Interviewer: The target is Ribonuclease P protein component 4: MKRNKLKKRSKEAKLEDLVIERIEILSNISRIETIHGNYDYSRKLNELIFRLSLKNKVKIPVNIKRSICKNCHVTLIPGVTSTIRVKSQGKFHYLTIKCKECGYIKRIPFHKDNKRY

The starting nanobody, numbered sequentially like the target, is: EVQLVESGGGLVQAGGSLRLFCAASGFDFSDEYMAWLRQAPGKRREWVADIDDEGEPDYADSVKDRFTISRDNAKNTVSLQMNSLKPEDTAIYFCARQLIEDEYDDYPSGGGDNYWGQGTQVTVSS

Computed backbone of the complex, before any changes:
Amino acid sequence: MKRNKLKKRSKEAKLEDLVIERIEILSNISRIETIHGNYDYSRKLNELIFRLSLKNKVKIPVNIKRSICKNCHVTLIPGVTSTIRVKSQGKFHYLTIKCKECGYIKRIPFHKDNKRY
Amino acid sequence: EVQLVESGGGLVQAGGSLRLFCAASGFDFSDEYMAWLRQAPGKRREWVADIDDEGEPDYADSVKDRFTISRDNAKNTVSLQMNSLKPEDTAIYFCARQLIEDEYDDYPSGGGDNYWGQGTQVTVSS
């Protein structure tokens, strides 16, 4: 009984694992192609990642999702296709990621100065 | 309504200079990040320069040290001084409000339609 449920979940997990493995392979290739300046190919690889995720209903790992420009779909590599800055506005701090290809900015808030209270 | 109107484009020889202007209206200009984008025939629209609400500029590597972005909040204008122009700078140049996404939002900051103007043609002959 538990074994039959584990087998069924194991088959679903195997499918999910295969899709995630393919997403990781595509992401690694897209990073390499971006480093070599092949941005259009990198964009196509990342668009395939989105299609695989949607078709198979598998969430893209967050580290991979954050590495793709939401606007132009190029792979974001700091110092190559993106810049990263920390900005402060009062008590709030933001990690600012700018895509150097299209200028899209993503801000990720965080708290840093709690010790100074 | 939001309006961004570019001007100052034209034909110039390589090594020459041009100054582009952008007149903005319909939004709180002093609170916005502003940008210049460009698009050459058959290529994607690319980022050239931007300037934040405090006047801090940033530039694409290909134009760094040749282009200078500035803003005048009293006149609601952004300008782009382009020096040492090269044939590869040939493009339609667009003034834009910067696309910004906060992690919590599904849409970029700056809202609304029409993030850029109609553009002004810059042509650099060899």

All structures and outcomes here are computed from models of the interface, not measured.

The first edit is Q98F. In the binder's CDR3, Q98 hydrogen-bonds to the backbone of target G103 and rests against I105. What happens?

Designer: It is predicted to be strongly deleterious, and no reliable binding pose emerges. Phenylalanine's side chain cannot donate that hydrogen bond, which may explain the loss.

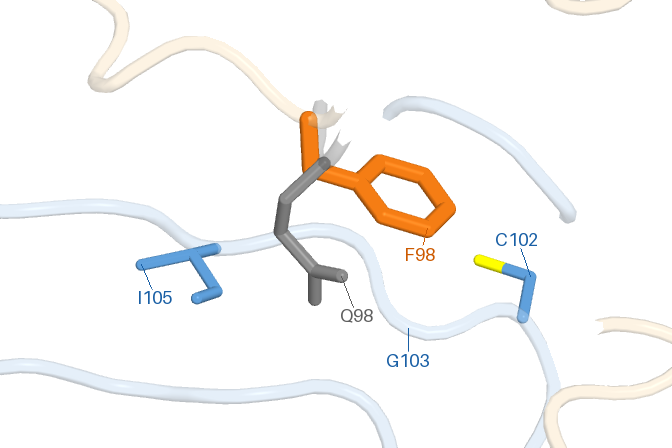
Q98F is overlaid on the parent's pose near target C102, G103 and I105, with the old side chain gray, the new one orange and target residues blue. In every panel, a dashed line is a polar contact in that particular model; a bond that most other predictions lack is treated as absent in the text.

Interviewer: Next come D50Y, I100K and P108T. Binder D50 forms a salt bridge with target K98, I100 lies against target I105 and R107, and P108 meets target Y104.

Designer: This variant ranks far lower, with no dependable pose. Removing an acid and adding a lysine near basic target residues could both hurt, but the effects cannot be separated.

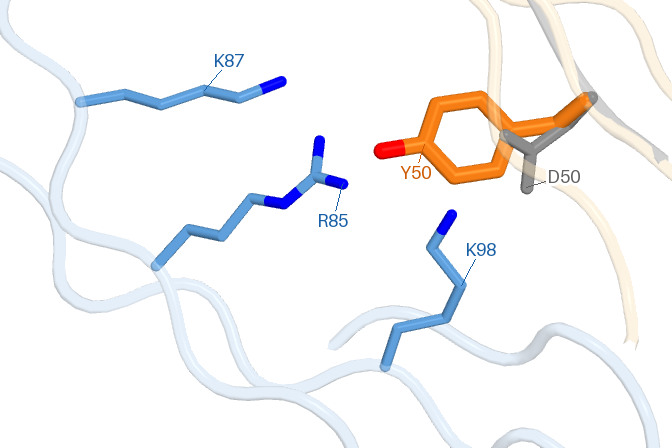
D50Y is overlaid on the parent's pose near target R85, K87 and K98.

Interviewer: What about I100S alone, changing the side chain against target I105 and R107?

Designer: It also ranks far below the parent, and its placement is uncertain. Small, polar serine probably cannot cover the nonpolar surface offered by the target's isoleucine and arginine stalk.

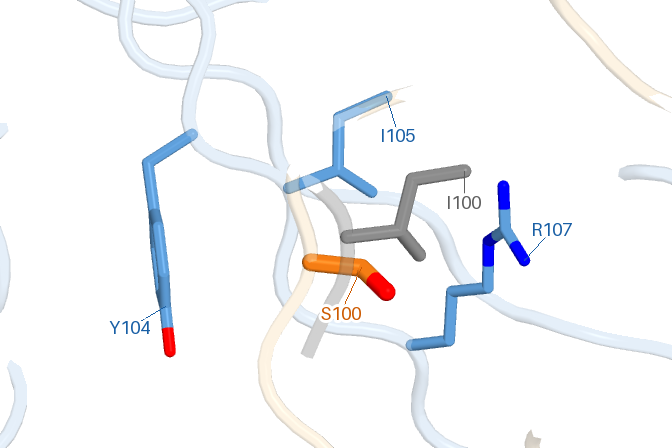
I100S is shown with target Y104, I105 and R107.

Interviewer: And I100G at that same spot, with S109D, where the binder has no stable contact?

Designer: The pair is predicted to be strongly deleterious and yields no trustworthy pose. Glycine removes the side chain and may loosen CDR3, though S109D could contribute.

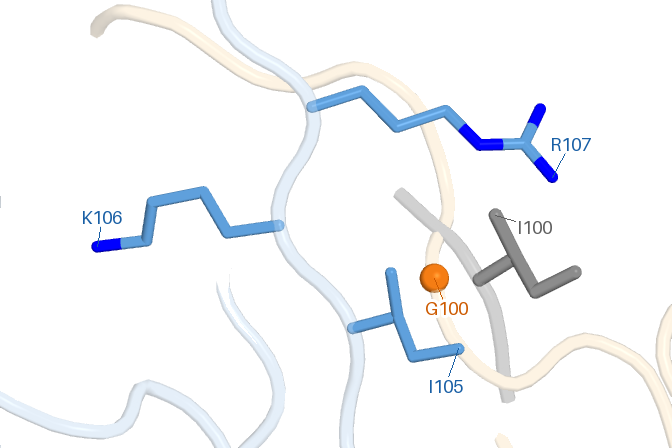
I100G is shown with target I105, K106 and R107.

Interviewer: D106Q changes a CDR3 residue that only grazes target K70. How does it fare?

Designer: It is predicted to be neutral, so the parent stays. The glutamine makes no lasting contact, suggesting that this peripheral charge matters little.

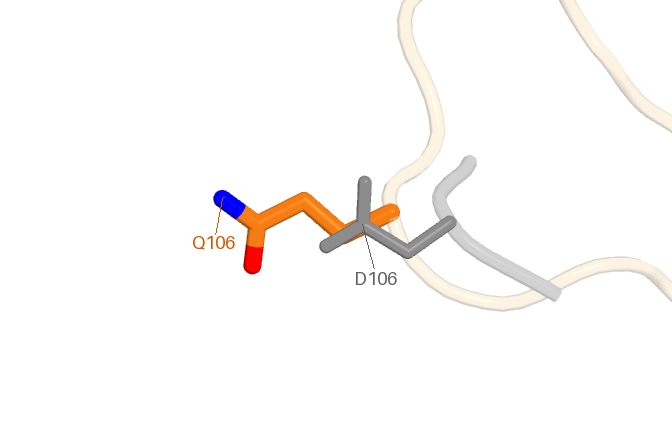
D106Q is shown with no target residue close enough to draw.

Interviewer: I100D puts an acid where isoleucine meets target I105 and R107.

Designer: That ranks far lower, without a reliable pose. Aspartate could in principle pair with arginine, but nonpolar contact seems to matter more here.

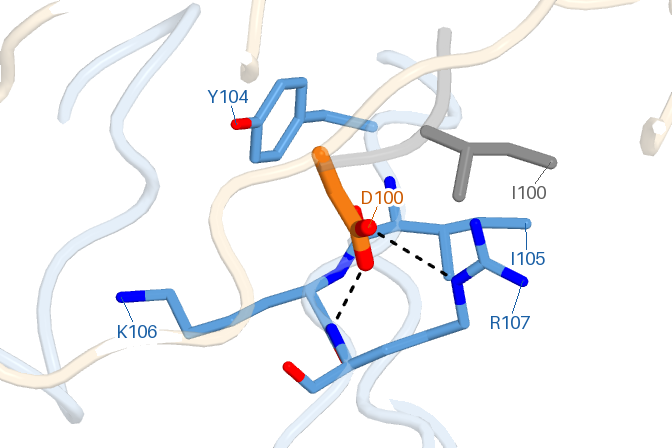
I100D is shown with target Y104, I105, K106 and R107.

Interviewer: Now D52W, Y104R and S109N. Binder D52 pairs with target K87, binder Y104 leans on target P109, and binder S109 has no regular partner.

Designer: Together they are predicted to be strongly deleterious, leaving the pose unresolved. Losing a salt bridge and bringing positive charge to a basic surface are plausible causes, neither tested alone here.

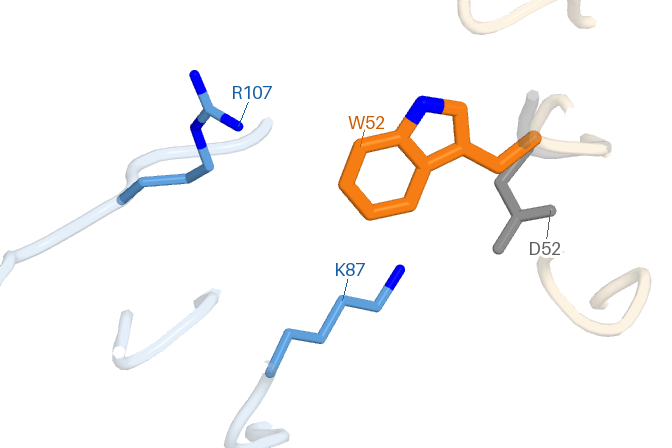
D52W is overlaid on the parent's pose near target K87 and R107.

Interviewer: What of D53E with D102Y? In CDR2, D53 has no stable contact, while CDR3's D102 forms a salt bridge with target R107.

Designer: This variant ranks higher and becomes the parent. Y102 lies against target Y94 and R107 and hydrogen-bonds to that arginine, as binder Y33 now does too. E53 just brushes target K87 and Q89. The ring's broader contact may outweigh the lost salt bridge, although neither edit is isolated.

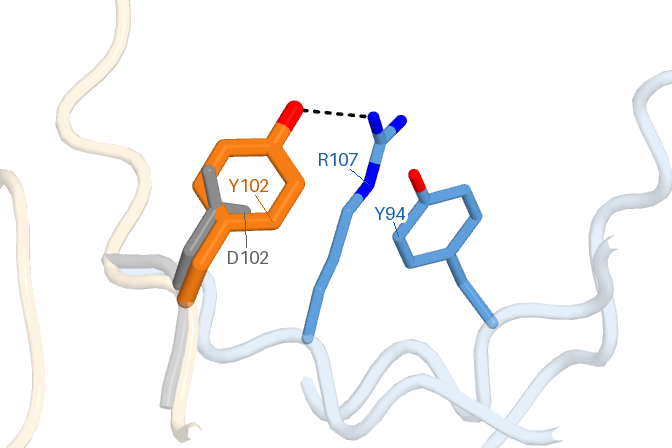
D102Y is shown with target Y94 and R107.

Interviewer: Next are Q98N, I100M and P108Y. Binder Q98 still contacts target G103 and I105, I100 covers target I105 and R107, and P108 now skims target K70.

Designer: The combination ranks far lower. M100 keeps both partners, Y108 settles against target K70, and binder E53 gains a salt bridge to target R107, but N98 loses its contacts. Asparagine may be too short to reach target G103, though the other edits could share the blame.

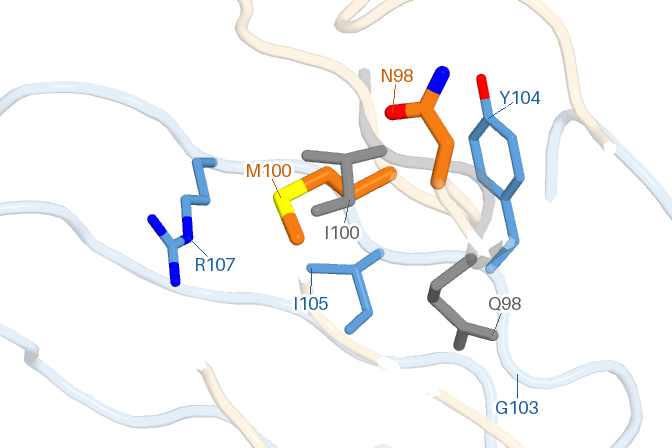
I100M and Q98N are shown with target G103, Y104, I105 and R107.

Interviewer: Consider Y33Q, D58W and E103V. In CDR1, Y33 touches target I105 and R107. Binder D58 forms salt bridges with target R85 and K98, and binder E103 with target R66 and K106.

Designer: The prediction is strongly deleterious. Q33 keeps only the hydrogen bond to target R107, and W58 lies against target R85, T96 and K98. V103 retains packing with target K106 and I108 and a backbone bond to R107. The salt bridges of both acids vanish, and packing probably cannot replace them.

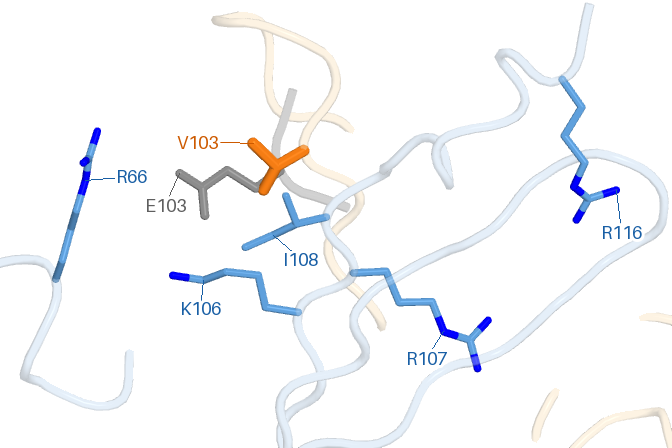
E103V is shown with target R66, K106, R107 and I108.

Interviewer: And D52Y alone, replacing the CDR2 partner of target K87?

Designer: It ranks lower. Tyrosine finds no persistent contact, and binder E56 pairs with the lysine instead, apparently without making up for the aspartate.

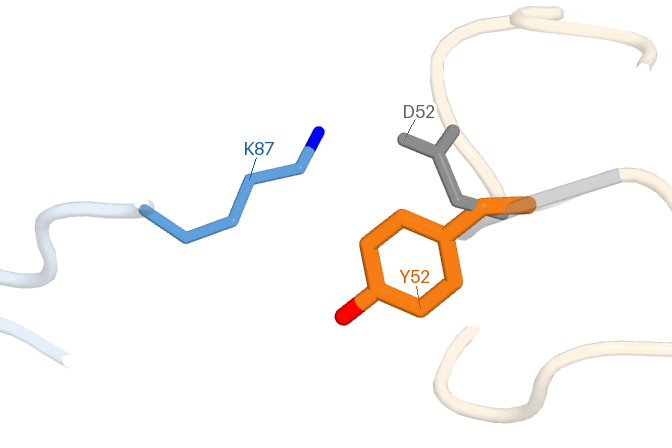
D52Y is shown with target K87.

Interviewer: Then Y33I, L99D and I100V. Binder Y33 and I100 both sit against target I105 and R107, with Y33 hydrogen-bonding to the arginine, while L99 hardly reaches I105.

Designer: These are predicted to be beneficial together, and all are carried forward. I33 touches target I105, V100 keeps both partners, and D99 has no stable contact. Binder E53 gains a salt bridge to target R107. Smaller hydrophobic residues may preserve the packing while making room for that pairing, but no single edit can be credited.

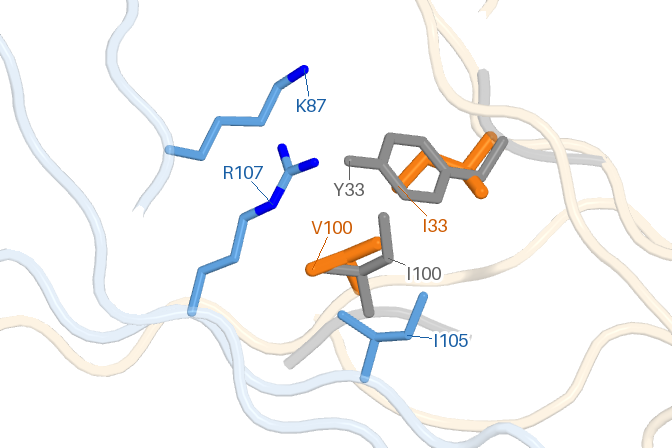
Y33I and I100V are shown with target K87, I105 and R107.

Interviewer: How about I33E, E53T and D58E? In this parent, I33 touches target I105, E53 pairs with target R107, and D58 with target K98.

Designer: The result is neutral, and the parent is kept. T53 loses contact, but E33 takes over the bridge to target R107, and E58 pairs with target R85 and K98. Gains and losses may cancel.

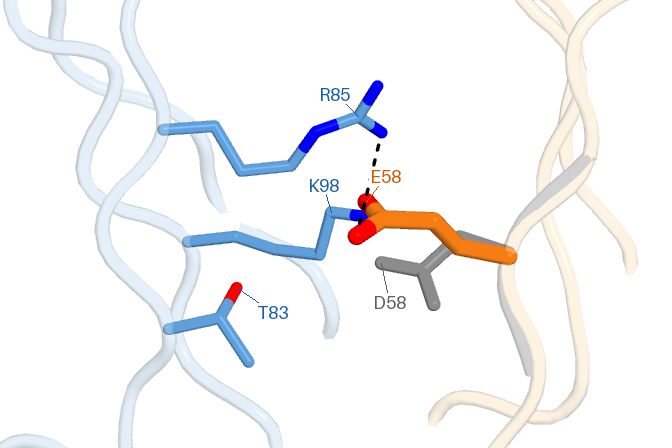
D58E is shown with target T83, R85 and K98.

Interviewer: P108S changes a CDR3 proline that now has no consistent target contact.

Designer: It ranks higher and joins the parent. Serine makes no consistent contact either, though binder E101 gains packing against target K70. Direct contacts don't explain the result; a shift in the loop is possible.

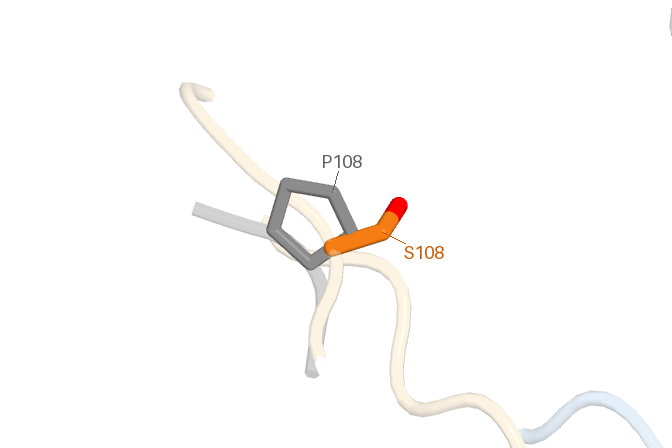
P108S is shown with no target residue near enough to draw.

Interviewer: What about E32Y with Q98Y? In CDR1, E32 has no settled partner, and binder Q98 hydrogen-bonds to the backbone of target G103.

Designer: The pair is predicted to be neutral and is not kept. Y32 remains unengaged, while Y98 preserves the hydrogen bond and rests against target G103 and I105. A ring therefore seems able to fit. Tyrosine's hydroxyl may supply what phenylalanine lacks, although the parent differs and E32Y is also present.

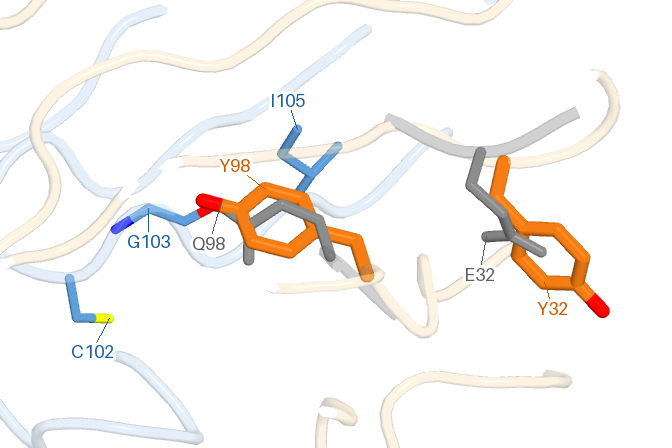
Q98Y and E32Y are shown with target C102, G103 and I105.

Interviewer: Which design ranks highest overall?

Designer: The one carrying Y33I, D53E, L99D, I100V, D102Y and P108S. It ranks far above the start, with a confidently predicted interface.

Its sequence is: EVQLVESGGGLVQAGGSLRLFCAASGFDFSDEIMAWLRQAPGKRREWVADIDEEGEPDYADSVKDRFTISRDNAKNTVSLQMNSLKPEDTAIYFCARQDVEYEYDDYSSGGGDNYWGQGTQVTVSS

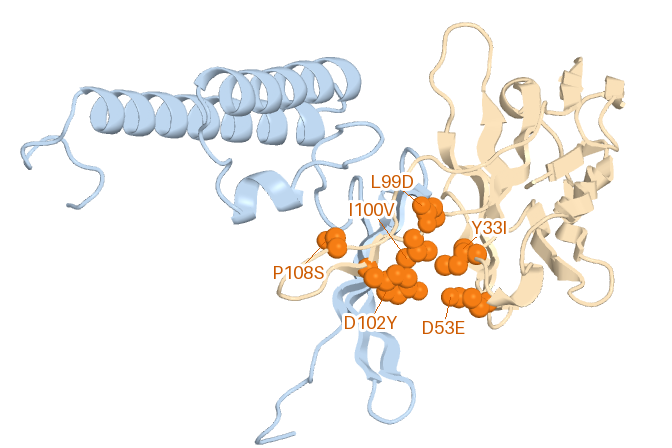
The final complex shows the target in pale blue and the binder in pale orange, with side chains changed from the start as orange spheres.

Interviewer: What does this target want from a binder?

Designer: The predictions favor acids facing its basic surface. Binder D50 and D58 pair with target K98, and D58 also with R85. Binder D52 and E54 meet target K87, E53 meets target R107, and D61 meets target K100. In CDR3, E101 and E103 form backbone bonds along the target strand at I105 and R107, while their side chains reach target K70, R66 and K106.

Around that strand, they favor a compact hydrophobic residue, isoleucine or valine, at binder position 100, and a donor at 98 long enough to reach target G103. Binder I33 and Y102 add packing, though each arrives alongside other edits. Framework W47, never edited, covers target K98, K100, C102 and G103, and binder Y104 rests on target P109.

They disfavor small polar or charged residues at binder position 100, losing the hydrogen bond at 98, and trading the acids at 50, 52, 58 or 103 for aromatic or nonpolar side chains. Among those acids, only D52 has a single edit to support the warning.